User: Which surface of the target does this nanobody cover? The target is glucosamine 6-phosphate n-acetyltransferase from Anaeramoeba flamelloides.

Target: MEIELKWIDTEEPLFEQVKTHRWINLLQPLGMPFDYIEGPNDRHPNSFHLVALRDDKVVGSCSLISVEGSDRAKFYQMSVKKEFRGKGIGKKILLEVISTLKEKKKIKTKNKLFEKKINVLFCNGIQFAIRFYERLNFKKVGEMFVQGGYEHYKMEYDLNL

Starting nanobody: QVQLVESGGGLVQAGGSLRLSCAASGRTSSIMVIGWFRQAPGKEREIVGAIDLEDGGTYYADSVRGRVTISRDYAQNTVYLQMNSLKPEDTAVYYCAAGKDNAWYLIRDPKNYDYWGQGTQVTVSS

Backbone model:
Amino acid sequence: MEIELKWIDTEEPLFEQVKTHRWINLLQPLGMPFDYIEGPNDRHPNSFHLVALRDDKVVGSCSLISVEGSDRAKFYQMSVKKEFRGKGIGKKILLEVISTLKEKKKIKTKNKLFEKKINVLFCNGIQFAIRFYERLNFKKVGEMFVQGGYEHYKMEYDLNL
Amino acid sequence: QVQLVESGGGLVQAGGSLRLSCAASGRTSSIMVIGWFRQAPGKEREIVGAIDLEDGGTYYADSVRGRVTISRDYAQNTVYLQMNSLKPEDTAVYYCAAGKDNAWYLIRDPKNYDYWGQGTQVTVSS
């Protein structure tokens, strides 16, 4: 079965599936509050959401915000549906984000268009996911820090390499 | 050591506008969120809104949503709270606060903030 990757915005009905997906596959297992299924970044004008679909159902997602006034973009809330883990879907999602930004493609959703040069892609990587990001050539930057009660490192990818 | 100084408070008629400023100084490199709080006489301190300094995301409490805007001046290291359509119920001492953890579900909790300004009075007359 093929996986379809699609950029969406929060005004599209599919975003409700993304929130349910985040809760079940990322937030609830980490003991995070339900309120975190949607944060202030999600509806930001510079935010876009990449969804992995199988048979029109969300099996993975990742969110992207272009940091205003900079050449940096942050991805966050990266998750893959439990029964689809270990099949390269997370890698496929992140490589699509990298390819899109590196090749300066437009991100077009039903209601938004993004076209901006980004030089650095980053995330605040939770400790247990650091190895995954390193295998995709992200670099650990700075010291460990705690965010929301969990250990993190900033992970950066230089889009000009 | 981070120091926060609020300014811009005062007396304003209902329906009017004010812009509050929060100037940060000192060792600000670890600060990830600036929150605006207010406290009316006899009430608990409550969140008005916050800005995530890493990515620019903003939060607004339901009681003020649509009437306030938080913005940042990177050159002046200053965060602003623009308040419009002010009501007598908005009368309070307004505080800015700085925290190290920008997790969305923590930004409403005053305990998440390590540094606080002295407060500036906003009085809205009818």

Reply: It covers a helix-and-loop stretch around target Y36 and P40, strands bearing K74, F122 and Q147, and neighbouring loops. Numbering is sequential along each chain, with no antibody scheme. All structures and outcomes here are computed predictions, untested by experiment.

User: With the starting design as the template, how does E to D at position 54 fare, alongside W to D at position 104?

Reply: The pair is predicted to be damaging. In the template, CDR2's E54 forms a salt bridge with target K74, while CDR3's W104 lies against target D35, Y36, G39 and P40. The variant has no reliable pose, possibly because aspartate cannot replace that broad ring.

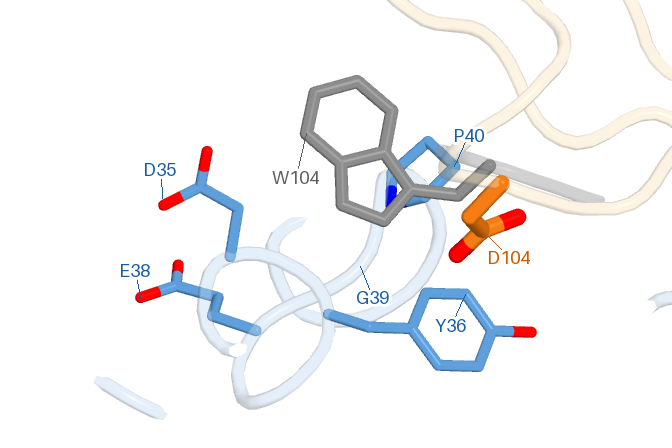
W to D at position 104 near target Y36 and P40, with the old side chain gray, the new orange and target residues blue. Throughout, dashed lines are the polar contacts of just the one model drawn; the discussion ignores those that don't recur across predictions.

User: What about W to E at position 104, Y to V at 105 and L to F at 106?

Reply: By the model, this variant is less likely to bind, and its placement is uncertain. It removes two aromatics, including Y105, which rests on target P33, Y36 and G148. Their individual costs cannot be separated.

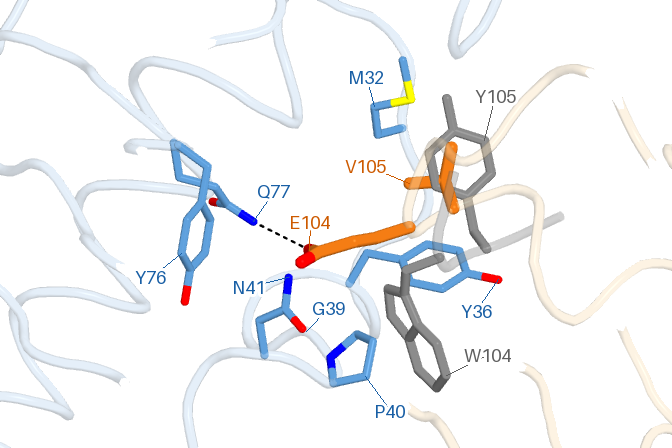
W to E at position 104 and Y to V at 105, near target Y36 and P40.

User: And G to D at position 57, in CDR2?

Reply: That is predicted to destabilize the complex. G57 only grazes target N41, so contacts explain little; the loop may need glycine's flexibility.

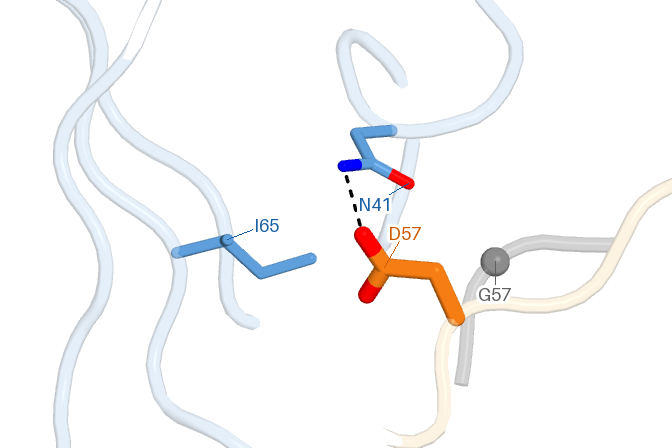
G to D at position 57, near target N41 and I65.

User: What does E to L at position 54 do?

Reply: It is predicted to be damaging, leaving no dependable pose. Leucine might still pack against target F122, but cannot supply glutamate's salt bridge to K74 or hydrogen bond to N124.

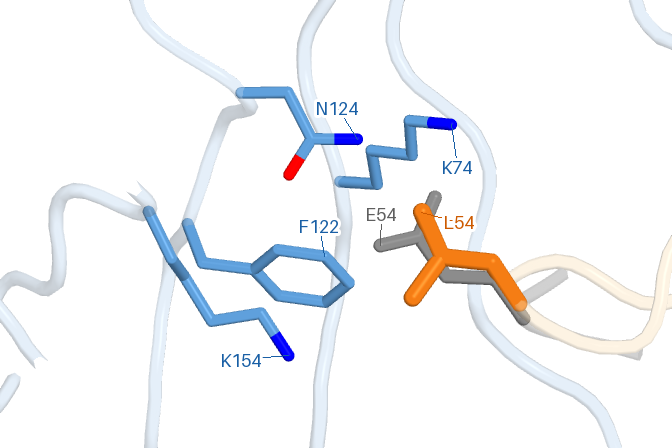
E to L at position 54, overlaid on the template's pose, near target K74, F122 and N124.

User: Take G to K at position 57, A to L at 103 and Y to M at 105.

Reply: This variant is far less likely to bind, by the model, which cannot place it confidently. Two small residues that merely brush the target become bulky, and Y105's ring disappears. Any of these could contribute.

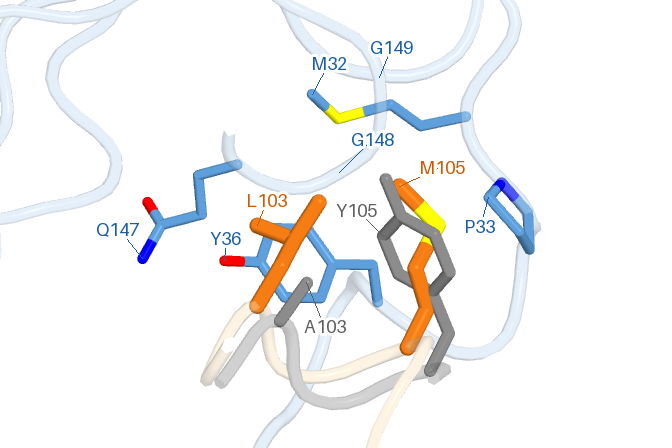
Y to M at position 105 and A to L at 103, overlaid on the template's pose, near target Y36 and Q147.

User: How about Y to F at position 59 with L to Y at 106?

Reply: Together they are predicted to destabilize the complex. Y59 and L106 only skim target P40 and G148, respectively, so contacts offer no clear cause.

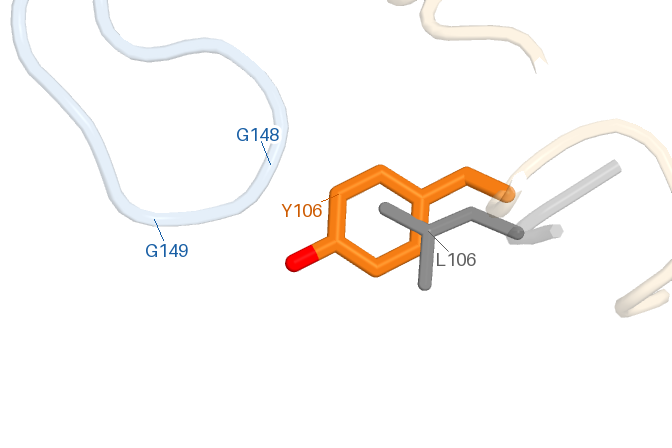
L to Y at position 106, near target G148 and G149.

User: And G to N at position 57 with L to I at 106?

Reply: Binding becomes less likely, by the model, and the pose is unresolved. Both positions are peripheral, though losing glycine may again strain the loop.

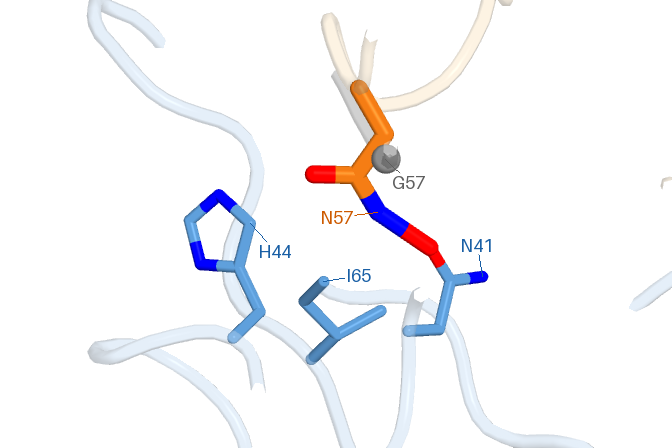
G to N at position 57, near target N41 and H44.

User: What happens with W to Y at position 104?

Reply: The mutation is predicted to be damaging, with no trustworthy pose. Tyrosine is aromatic but smaller, and may not span the target's D35 to P40 stretch as tryptophan does.

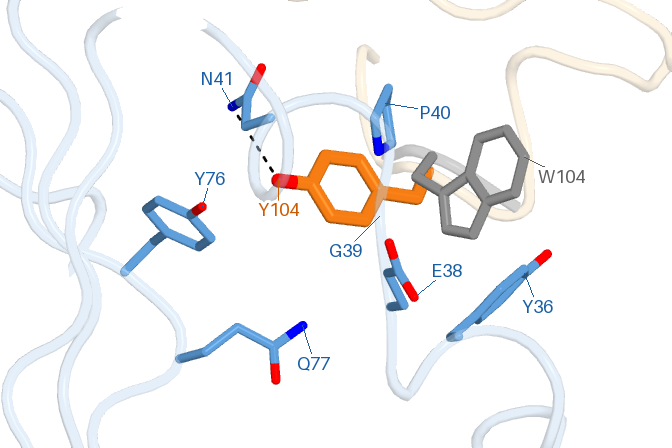
W to Y at position 104, near target Y36, G39 and P40.

User: What of E to D at position 54 with G to N at 56?

Reply: This pair is predicted to be advantageous and becomes the template. D54 keeps glutamate's contacts and adds a salt bridge to target K154. Whereas G56 grazed target H44, N56 hydrogen-bonds to the target's E68 backbone. Binder M32 also gains packing against target F145. Neither mutation earns sole credit, but aspartate's fit here points to position 104 in the first variant's setback.

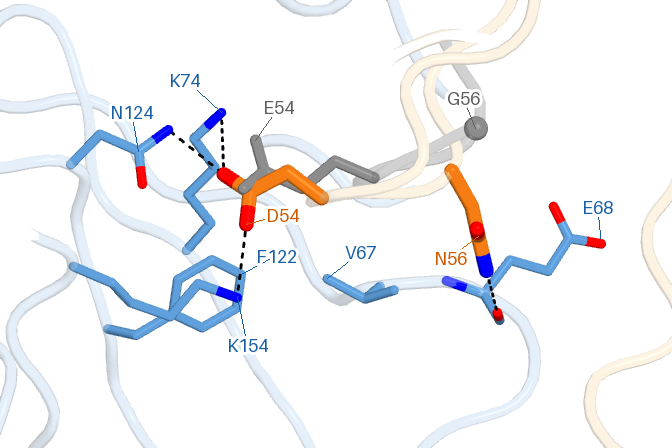
E to D at position 54 and G to N at 56, near target E68, K74 and K154.

User: Next, D to Y at position 55 and Y to I at 105?

Reply: They are predicted to destabilize the complex, and no pose is convincing. D55 pairs with target K74 and hydrogen-bonds to N41, while Y105 now rests on target M32, P33 and Y36. Losing either charge or ring could matter.

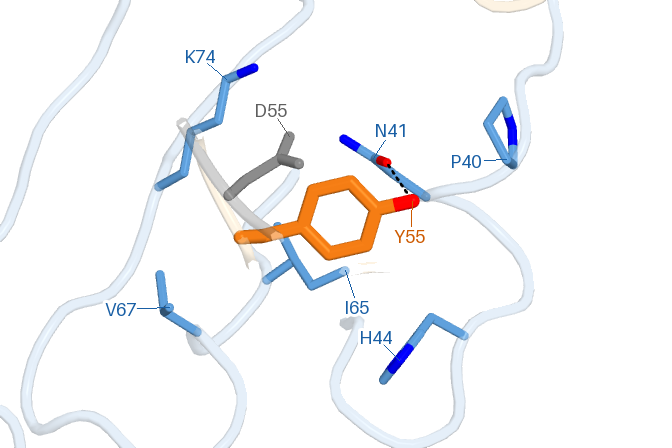
D to Y at position 55, near target N41 and K74.

User: Consider M to Q at position 32, D to E at 54 and A to S at 103.

Reply: The combination is predicted to be severely damaging, with no settled pose. Polar glutamine may suit target F145 less than CDR1's methionine does, although the other mutations cloud that inference.

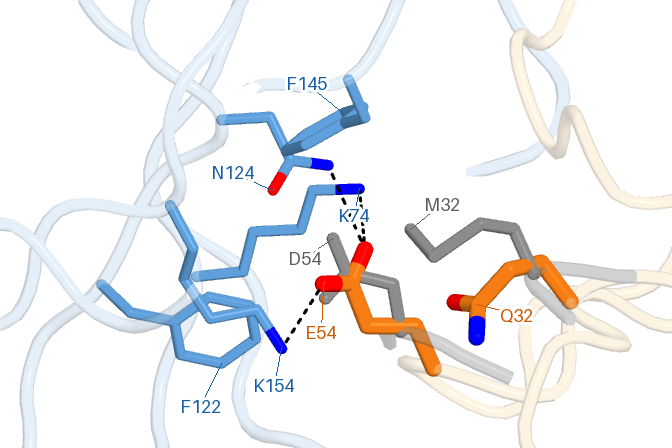
D to E at position 54 and M to Q at 32, near target K74 and F145.

User: And T to V at position 58, D to W at 101 and N to T at 102?

Reply: This variant is more likely to bind, by the model, and takes over as the template. Position 58 still just brushes target P40. W101 gives up aspartate's hydrogen bond to target G148 and only skims F145 through Q147. T102 and A103, however, now make backbone hydrogen bonds to target Q147, which plausibly steadies CDR3. No single mutation is isolated.

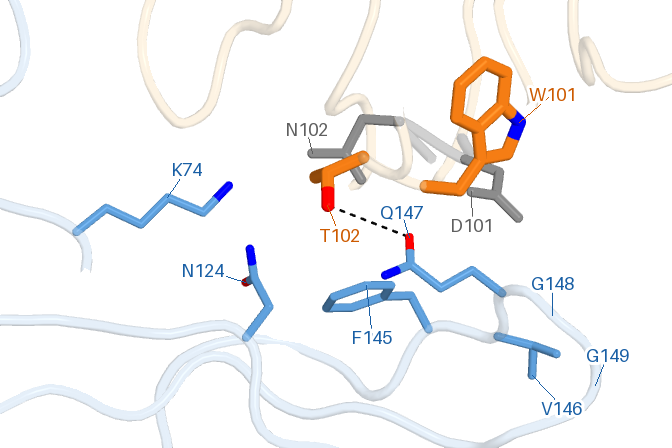
D to W at position 101 and N to T at 102, near target F145 and Q147.

User: How does M to Y at position 32 fare?

Reply: It is predicted to destabilize the complex greatly. Tyrosine still packs against target F145; binder A103 gains packing on target Q147, while N56 loses it on target V67. These shifts hardly explain so large an effect.

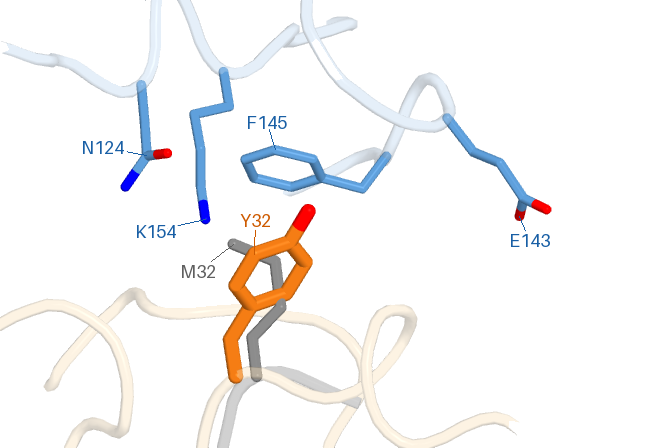
M to Y at position 32, near target F145 and K154.

User: What about D to N at position 52, in CDR2?

Reply: Predicted to stabilize the complex, it joins the template. Both residues make only glancing contact with target K74, and the variant loses the D54 bridge to target K154 and N56's packing on target V67. Contacts do not explain the gain; removing a charge near binder D54 and D55 may ease repulsion.

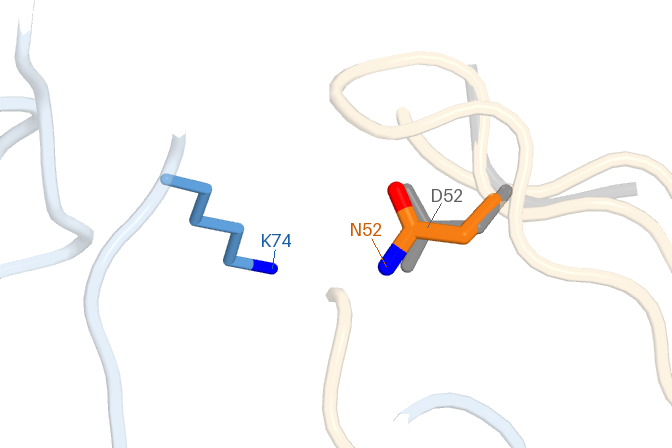
D to N at position 52, near target K74.

User: Then D to S at position 54, D to G at 55 and L to Y at 106?

Reply: Binding is far less likely, by the model, with no credible pose. Both salt bridges to target K74 become impossible, probably mattering more than the peripheral mutation at 106.

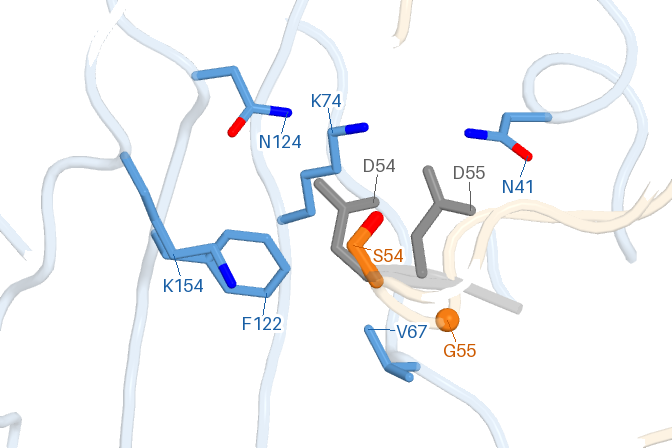
D to S at position 54 and D to G at 55, overlaid on the template's pose, near target N41 and K74.

User: And D to E at position 54, D to S at 55 and Y to H at 105?

Reply: These are predicted to be very damaging, and the placement is unreliable. Position 54 stays acidic, but serine cannot pair ionically with target K74, and histidine offers target Y36 a smaller, more polar ring.

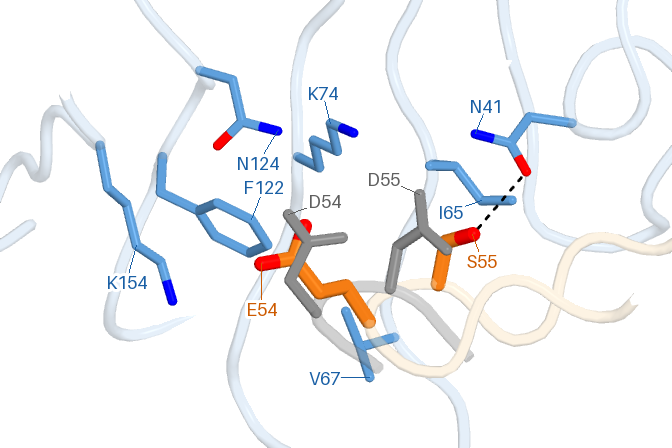
D to E at position 54 and D to S at 55, near target N41 and K74.

User: What does D to W at position 55 do alone?

Reply: It is predicted to destabilize the complex sharply, with no firm pose. A bulky neutral ring replaces the acid serving target K74 and N41, suggesting a need for charge, compactness or both.

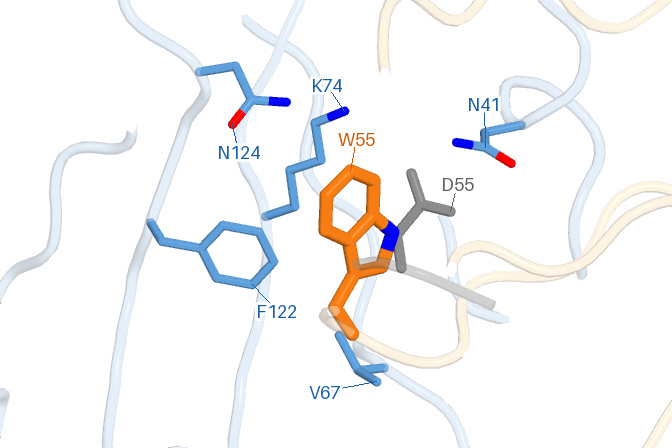
D to W at position 55, near target N41 and K74.

User: How about D to E at position 54, T to N at 102 and Y to G at 105?

Reply: By the model, this variant is much less likely to bind, and its pose is indeterminate. Two mutations restore starting residues, while glycine removes the ring lying on target M32, P33 and Y36, a plausible but unisolated cause.

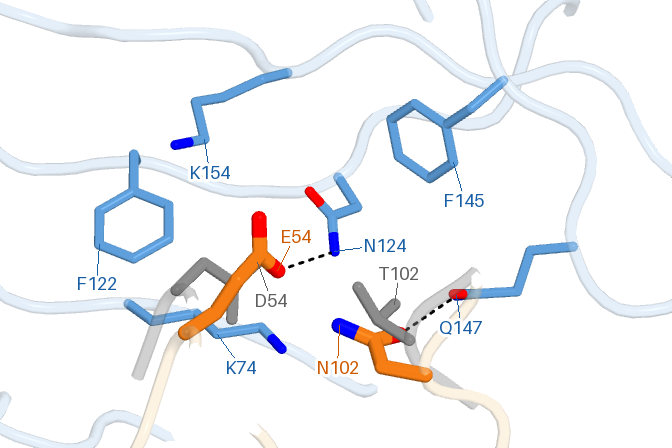
D to E at position 54 and T to N at 102, near target K74 and Q147.

User: Which design comes out best, and what does this target want?

Reply: The template carrying D54, N56, V58, W101, T102 and N52 is far more likely to bind than the start, by the model, with moderate confidence in its interface.

Its sequence: QVQLVESGGGLVQAGGSLRLSCAASGRTSSIMVIGWFRQAPGKEREIVGAINLDDNGVYYADSVRGRVTISRDYAQNTVYLQMNSLKPEDTAVYYCAAGKWTAWYLIRDPKNYDYWGQGTQVTVSS

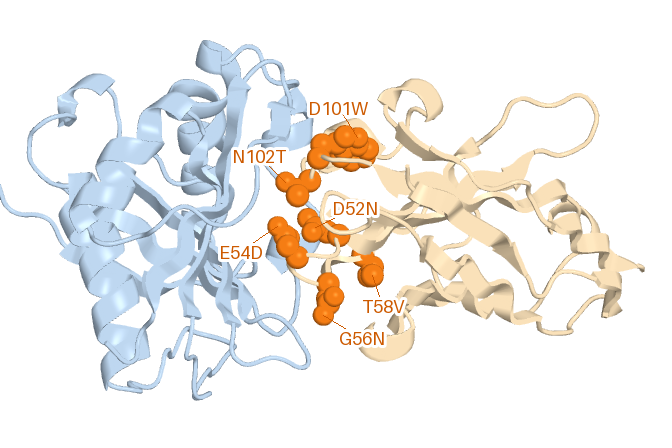
The final complex, with the target pale blue, the binder pale orange and side chains differing from the start as orange spheres.

The predictions favor acids at binder positions 54 and 55 facing target K74, with neutral asparagine at 52. They favor large aromatics, W104 and Y105, over the target's M32 to P40 stretch, and methionine at binder position 32 against target F145. Hydrogen bonds from N56 to target E68, and from T102 and A103 to target Q147, complete the interface. They argue against removing either acid, shrinking either aromatic, replacing G57 or putting tyrosine at 32, though the evidence for Y105 comes only from combined mutations.